# A nanobody against the helical face of PqqD

An aspartate sits amid the small and nonpolar side chains of a helix in coenzyme PQQ synthesis protein D (PqqD) from Frankiaceae. That helix and its neighbors form the site for a 115-residue nanobody. Every structure here is computed, and every verdict on binding comes from a prediction of the interface, not from a measurement.

Target sequence, possibly one domain of the protein: MIQVRAGVLAADLGEEIVLLHPDDGAYFSLNETGTQLWRLLCAGPVAENTLIGAVADQLAAGWMVERRTAESDARALLAELAECGLVTGAEP

Starting nanobody: QVQLQESGGGLVQPGGSLRLSCAASGSISGIDYMGWYRQPPGKQREWVATIFSDGNAPYADSVKGRFAISRDNAKNTVYLQMNDLKPEDTAVYYCNAYEDDGSSWGQGTQVTVSS

The two are predicted to dock like this:
């Protein structure tokens, strides 16, 4: 189950979300993919593959991006968030 | 692959309520999530709400507190209860379901909120 790391602060600016890492105060600006992923996680923990599928559906809903591309983008972003310590529960 | 059929759309005055249904052709108990999207006139389809298999249900900010998504596994149906409807809720509403490596989409049902 993927979930938000305790202590991460978020500012929802509408079209984007900015995160503050509690340990070093670094700011992370989420793009559209990250914003959708983060909003899904704010409701509670989500299994990794289910989270990727839901983000991909949201990104592909406008028919501007192929679903396979949306899935790849979501996986890359999730990996980046995990490496930055902003989420927990990602499987190797 | 499951087939989905929406129903319950219509014309309603501002402040009114509608309940949308999404009937599935097969069991939904094994489906990872189902959800609702809408496409306002001249705009791209946008996410409304999702319900995961554990019952957890995130919503878009524009509908929080007014809309409620639910599922009835015995009837293989997902619902969207829409209250306090506003003209900006006017759209074609689509349901979807995610299983395996793909999504299934319904044909849509029109909701029009007009005085």
């Amino acid at each position: 189950m993927i979930q938000v790391r305790a202590g991460v602060l978020a500012a929802d600016l509408g079209e984007e979300i900015v995160l503050l890492h509690p340990d070093d105060g670094a700011y992370f600006s989420l793009n559209e993919t990250g914003t959708q992923l983060w909003r899904l996680l704010c409701a509670g923990p989500v299994a990794e593959n289910t989270l990727i599928g839901a983000v991909a559906d949201q990104l592909a809903a406008g028919w501007m991006v192929e679903r396979r591309t949306a899935e790849s983008d979501a996986r890359a972003l999730l990996a980046e968030l995990a490496e930055c310590g902003l989420v927990t529960g990602a499987e190797p | 692959q499951v087939q989905l059929q929406e129903s319950g759309g219509g014309l309603v005055q501002p402040g009114g309520s509608l309940r949308l249904s999404c009937a599935a052709s097969g069991s939904i108990s094994g489906i990872d999530y189902m959800g609702w999207y809408r496409q306002p006139p001249g705009k791209q389809r946008e996410w409304v709400a999702t319900i995961f298999s554990d019952g957890n249900a995130p919503y878009a900010d524009s509908v929080k507190g007014r809309f409620a998504i639910s599922r009835d596994n015995a009837k293989n149906t997902v619902y969207l209860q829409m209250n306090d409807l506003k003209p900006e809720d006017t759209a074609v509403y689509y349901c979807n379901a995610y299983e395996d490596d793909g999504s299934s989409w319904g044909q849509g049902t029109q909701v029009t909120v007009s005085s």

Numbering is sequential along each chain, not by an antibody scheme. The aspartate is target D57, which initially accepts hydrogen bonds from binder Y33, N96 and S103. Nearby, binder W47, F52 and P58 gather around target L40. A script chooses the substitutions, all in the binder. Each variant is built on and compared with the reference, the best design so far.

## Around target D57

Y33F changes a CDR1 tyrosine that rests against target T50, G53, A54 and D57, hydrogen-bonding to D57 and to the backbone of G53 and A54. Predicted affinity for the variant goes down sharply. The model cannot place it reliably on the target. Phenylalanine lacks only the hydroxyl, so that group's hydrogen bonds probably anchor the loop.

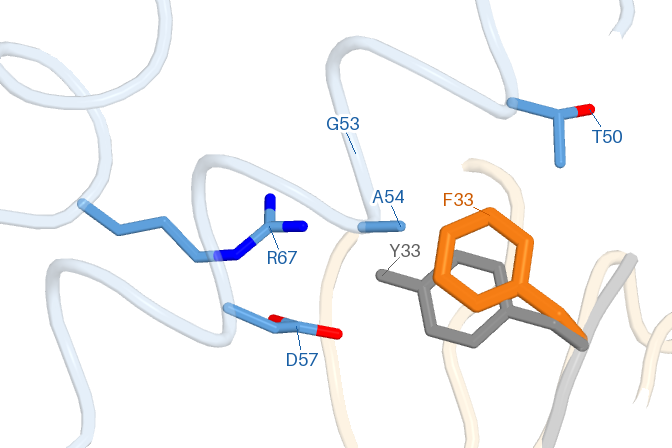
Y33F laid onto the reference pose near target T50, G53, A54 and D57, with the old side chain gray, the new one orange and target residues blue. Only one of the repeated predictions is pictured each time, with dashes for its possible hydrogen bonds; the description keeps to bonds found in a majority of the models.

S53N in CDR2 comes together with Y98R and D101G in CDR3. Binder S53 and D101 have no lasting target contact, while Y98 lies against target G53 and R67. Relative to the reference, the trio makes the predicted interaction stronger. R98 forms a salt bridge with target D57, despite coming near the like charge of target R67; N53 and G101 still make no steady contact. Binder D32 gains a hydrogen bond to target T50, while those from binder Y37 to the target Q58 backbone and from binder S103 to target D57 disappear. The salt bridge is a plausible cause, but no substitution is isolated. All three carry forward in the new reference.

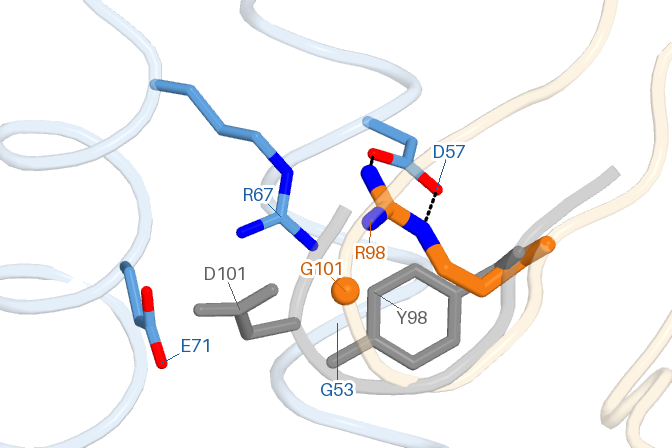
Y98R and D101G with target G53, D57, R67 and E71.

## CDR1 and CDR2 along the helices

A57I enlarges a CDR2 alanine that only grazes target A43. Modeling suggests that the binder loses affinity. Isoleucine makes no more of that contact. Elsewhere, binder F52 reaches target L40, and binder Y37 and N56 gain hydrogen bonds to the target backbone, but binder D32 leaves target T50 and the R98 salt bridge breaks. The branched side chain may shift the binder without adding useful contact of its own.

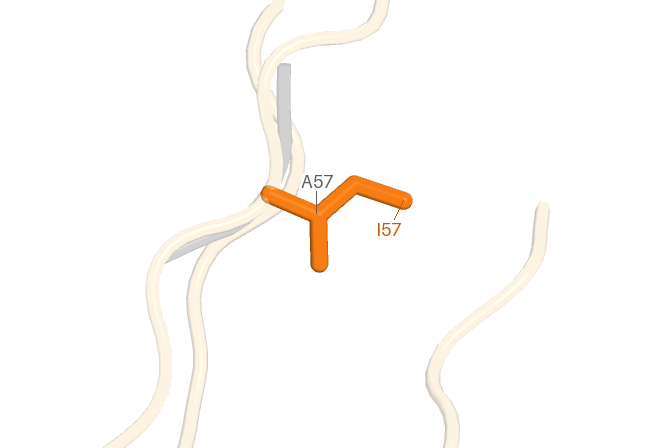
A57I, with no target residue close enough to be drawn.

Y33F returns, now in the R98 background, where the tyrosine touches target T50 and A54 and keeps its hydrogen bonds to target G53, A54 and D57. Binding-wise, the variant is predicted to be severely impaired. No dependable complex emerges. A second partner for target D57 apparently cannot stand in for the hydroxyl.

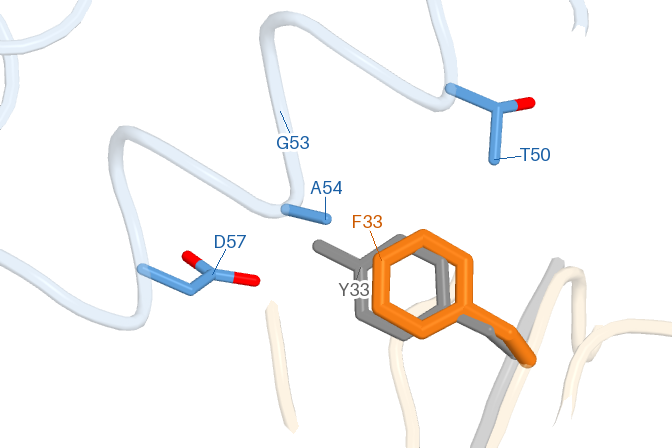
Y33F laid onto the reference pose beside target T50, G53, A54 and D57.

T50L replaces the binder's own T50, a CDR2 residue in light contact with target Q58. Predicted binding deteriorates. The variant's position on the target is uncertain, so its contacts offer no explanation. Leucine is larger and cannot hydrogen-bond, and either property might sit poorly beside a glutamine.

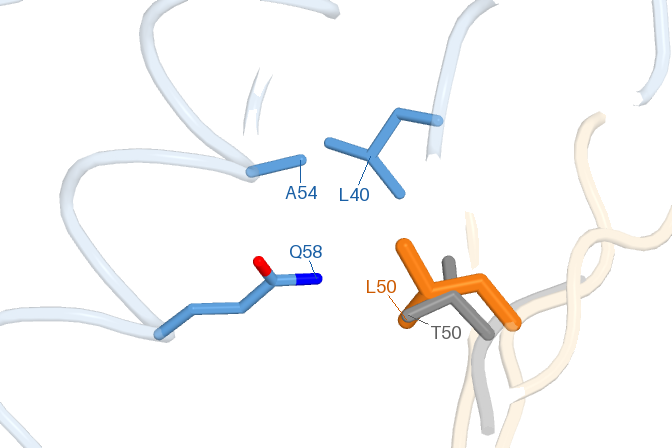
Binder substitution T50L with target L40, A54 and Q58.

Y33W puts a larger ring in place of the tyrosine that hydrogen-bonds to target G53, A54 and D57. Predicted affinity goes down steeply. The model finds no convincing arrangement. Tryptophan can donate a hydrogen bond, but from a different place on a wider ring, which probably cannot reproduce the tyrosine's fit against the helix.

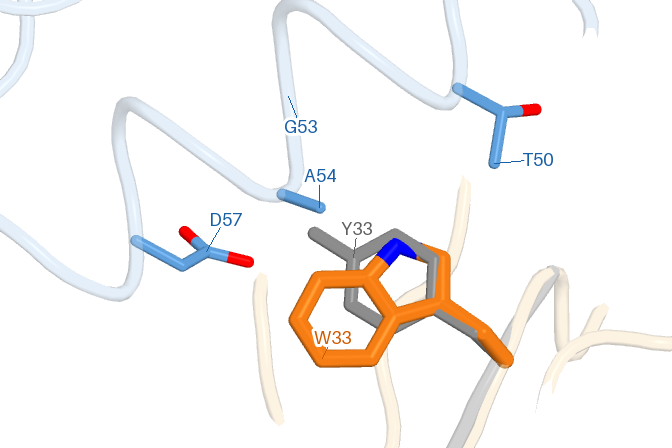
Y33W laid onto the reference pose near target T50, G53, A54 and D57.

## Target D57 and the loop after A43

S103T adds a methyl group to a CDR3 serine that just brushes target D57. Relative to the reference, it makes the predicted interaction neither stronger nor weaker. T103 touches and hydrogen-bonds to the aspartate, but the R98 salt bridge is lost, as is the contact of binder D32 with target T50. Gains and losses may cancel. The reference keeps serine.

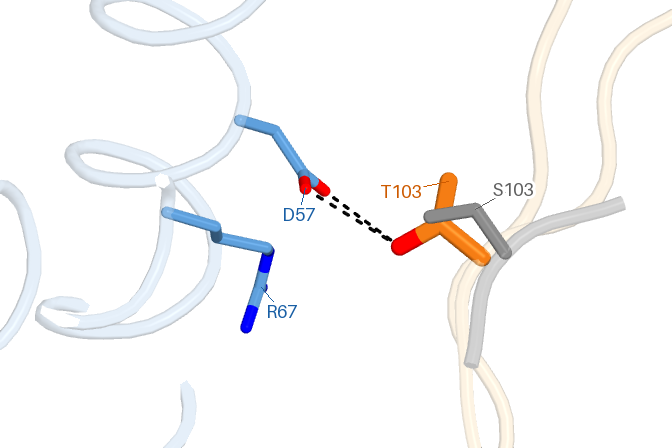
S103T with target D57 and R67.

Y33E puts an acid where the tyrosine lies against target T50 and A54 and bonds to target D57 and the helix backbone. Modeling suggests that the binder loses much of its affinity. No reliable complex forms. Glutamate lacks both the ring and the hydrogen-bond donor, and would bring negative charge close to the aspartate.

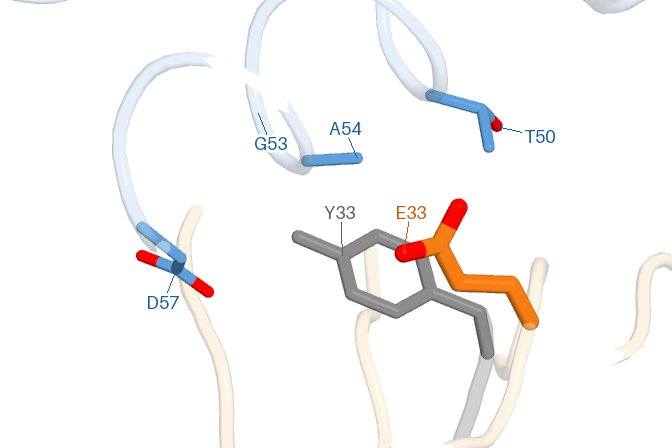
Y33E with target T50, G53, A54 and D57.

N56Y alters a CDR2 asparagine that touches target A43 and hydrogen-bonds to its backbone. Binding-wise, the variant is expected to be heavily impaired. Its placement is unresolved. A short amide suits the exposed backbone where a helix ends, whereas tyrosine probably loses that bond and crowds the adjoining loop.

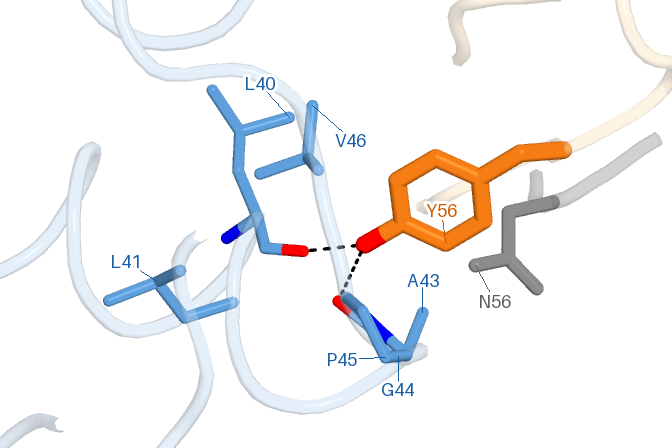
N56Y with target L40, A43, G44, P45 and V46.

F52V, R98Y and S103I are combined. Binder F52 covers target V46, T50 and A54, R98 pairs with target D57, and S103 skims the same aspartate. Predicted binding deteriorates greatly. The model cannot settle on a complex. Shrinking the aromatic side chain and removing the salt bridge could both cost affinity, but their effects cannot be separated from each other or from that of isoleucine.

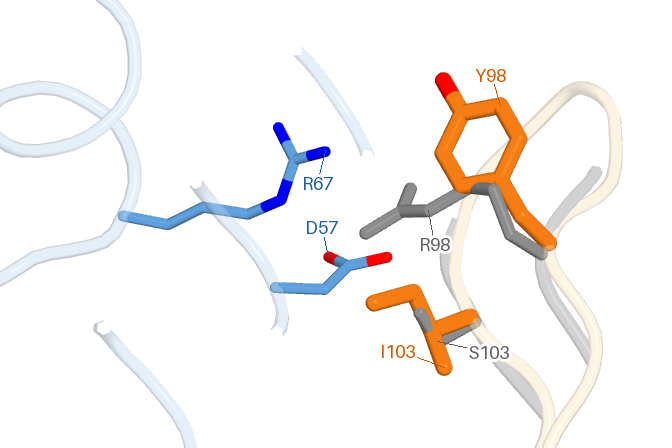
R98Y and S103I laid onto the reference pose with target D57 and R67.

D32T, N56D and A57I come next. Binder D32 touches and hydrogen-bonds to target T50, N56 bonds to the backbone of target A43, and A57 lightly meets that alanine. Predicted affinity goes far down. There is no trustworthy structure to inspect. A57I is already unfavorable alone, and aspartate at binder position 56 could not donate a hydrogen bond to a backbone carbonyl, though each substitution's share is unknown.

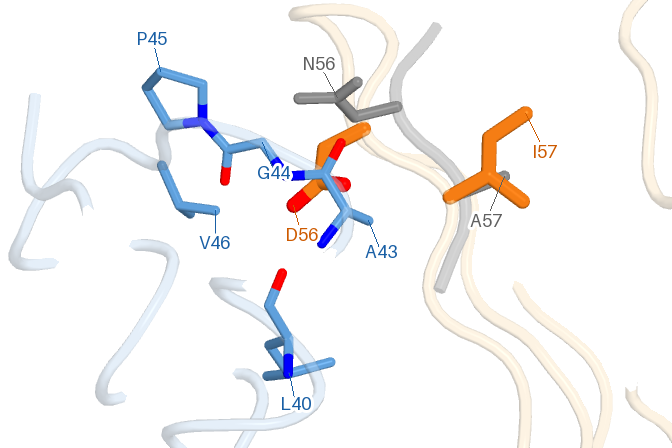
N56D and A57I laid onto the reference pose near target L40, A43, G44, P45 and V46.

A57G removes the methyl group that grazes target A43. Relative to the reference, the predicted interaction is about as strong. Glycine keeps the marginal contact. Binder F52 gains target L40 as binder W47 loses it, and binder Y37 leaves target Q58. Together with A57I, this suggests a position that contributes little directly and accepts small residues more readily than bulky ones. Alanine stays.

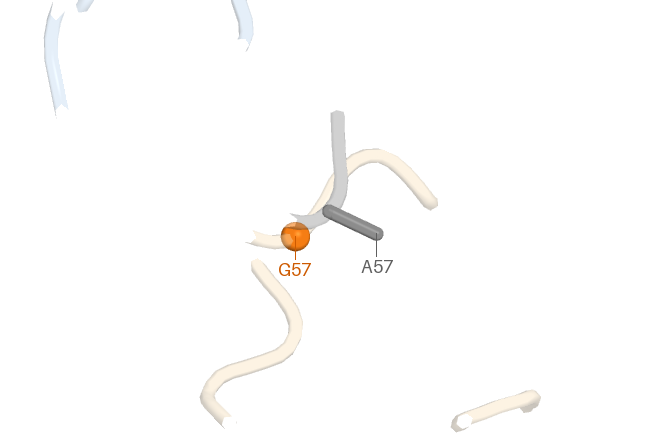
A57G, with no target residue near enough to be shown.

S103L places a nonpolar side chain where serine makes only faint contact with target D57. Modeling suggests that the binder gains affinity. L103 rests against the aspartate and, unlike threonine, leaves the R98 salt bridge intact. Binder W47 picks up target R39 and binder W105 reaches target A61, while binder D32 leaves target T50 and binder D61 loses a salt bridge to target R39. Leucine may add contact without competing for the carboxylate. This variant becomes the reference.

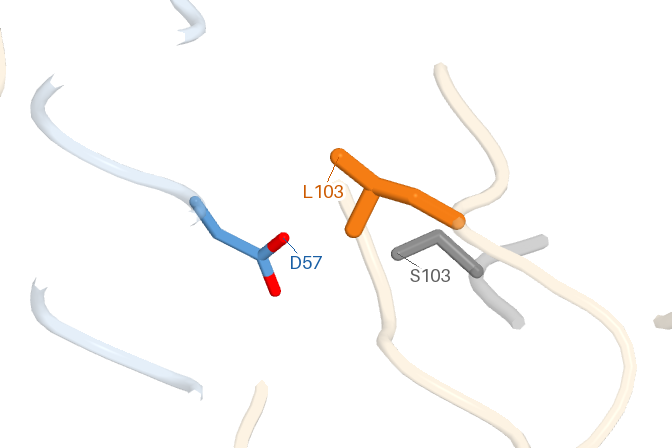
S103L beside target D57.

## The target L40 patch and the neighboring helix

D32I, N56E and P58T are made together. Binder D32 now only skims target T50, N56 touches target A43 and bonds to the backbone of target G44, and P58 sits against target L40 and A43. Binding-wise, the variant is predicted to be much impaired. It has no well-defined position on the target. Glutamate, like aspartate, lacks the donor of asparagine, but either accompanying substitution could also be responsible.

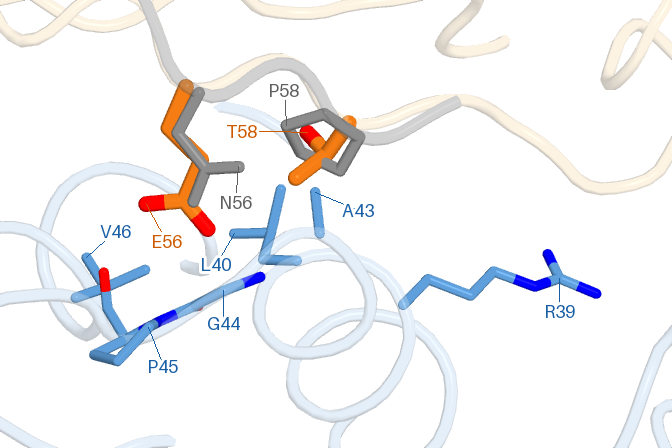
P58T and N56E laid onto the reference pose near target R39, L40, A43, G44, P45 and V46.

F52W, P58I and R98Y change three contact residues: F52 against target V46, T50 and A54, P58 against target L40 and A43, and R98 paired with target D57. Predicted binding deteriorates markedly. The modeled placement is unreliable. Two larger side chains may overfill the nonpolar patch just as the charge pair is removed, although the combination isolates neither effect.

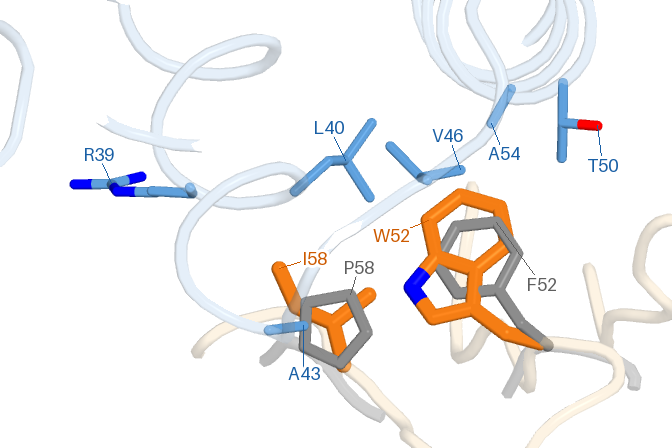
F52W and P58I with target R39, L40, A43, V46, T50 and A54.

Y33H, F52E and P58M span CDR1 and CDR2. Binder Y33 bonds to target G53, A54 and D57, F52 covers target V46, T50 and A54, and P58 meets target L40 and A43. Predicted affinity goes down drastically. No credible complex results. Histidine may be too short to replace the tyrosine's bonds, and glutamate puts charge on a largely nonpolar surface. Methionine cannot be judged separately.

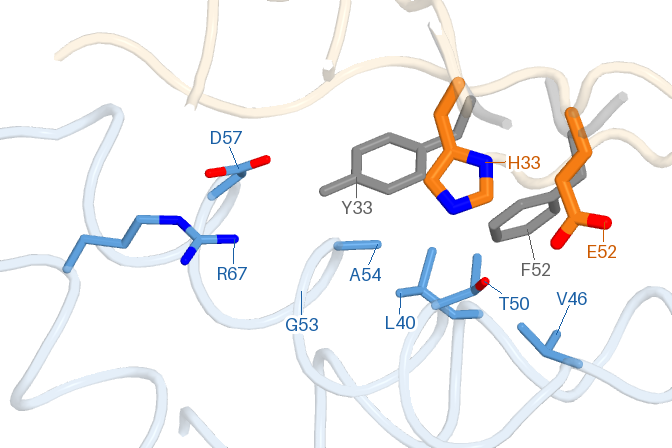
Y33H and F52E laid onto the reference pose with target L40, V46, T50, G53, A54 and D57.

R98N replaces the arginine that forms a salt bridge with target D57 near target R67. Relative to the reference, it makes the predicted interaction far weaker. N98 still hydrogen-bonds to the aspartate, while binder R45 loses its bond to the backbone of target A61. A short, neutral amide seems a poor substitute for arginine's charge and reach, even though it removes the like charge near R67.

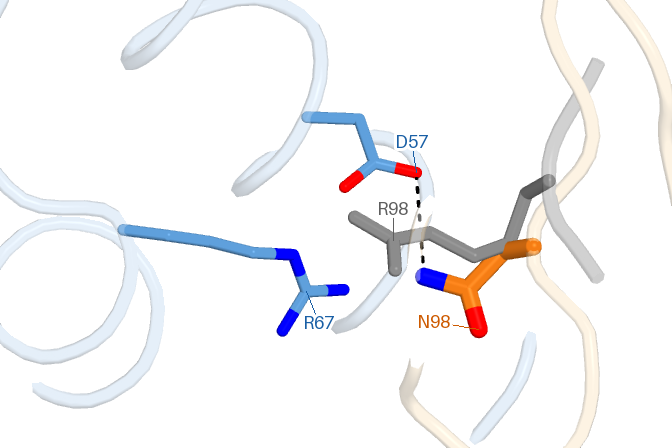
R98N with target D57 and R67.

P58A trims the CDR2 proline that lies against target L40 and A43. Modeling suggests that the binder gains affinity. Alanine keeps only the L40 contact, but binder F52 now reaches that leucine too, binder N56 bonds to the backbone of target A43, and binder W47 trades target R39 for Q36. Removing the proline ring may let these neighbors settle more favorably. The substitution is kept.

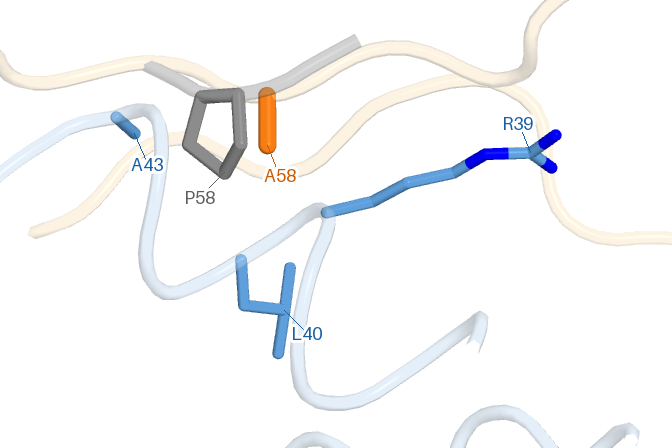
P58A with target R39, L40 and A43.

## The assembled interface

The best design carries S53N, P58A, Y98R, D101G and S103L. Its predicted binding is far better than that of the start, and its interface is modeled with confidence.

Final nanobody: QVQLQESGGGLVQPGGSLRLSCAASGSISGIDYMGWYRQPPGKQREWVATIFNDGNAAYADSVKGRFAISRDNAKNTVYLQMNDLKPEDTAVYYCNAREDGGLSWGQGTQVTVSS

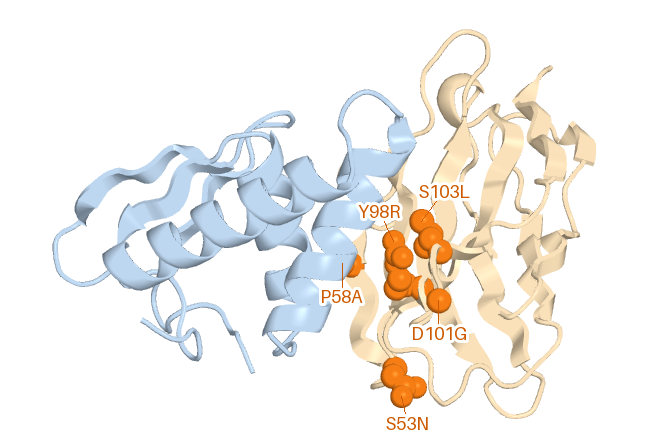
The whole final complex, with the target pale blue, the binder pale orange and the side chains that differ from the start as orange spheres.

## What the target asks of a binder

The predictions favor surrounding target D57 with complementary side chains. Tyrosine at binder position 33 supplies a ring to lie along the helix and a hydroxyl to bond with the aspartate and nearby backbone. Arginine at 98 supplies the opposite charge, and leucine at 103 adds contact alongside it.

Around target L40, the favored arrangement has binder W47 and F52 with a small alanine at 58, although W47 is never varied and F52 changes only in combinations. Asparagine at binder position 56 suits the backbone near target A43, and position 57 does best with alanine or glycine. Binder T50 hydrogen-bonds to target Q58 in the final model. Framework residues Y37, Q44, R45 and W105, all untested, extend the interface across target Q58, A61 and M64.

The predictions argue against replacing binder Y33, even with another aromatic residue, against exchanging R98 for a short neutral amide, and against added bulk at binder positions 50, 56 and 57. Acids at 52 and 56 also look unpromising, though that evidence comes only from combined substitutions.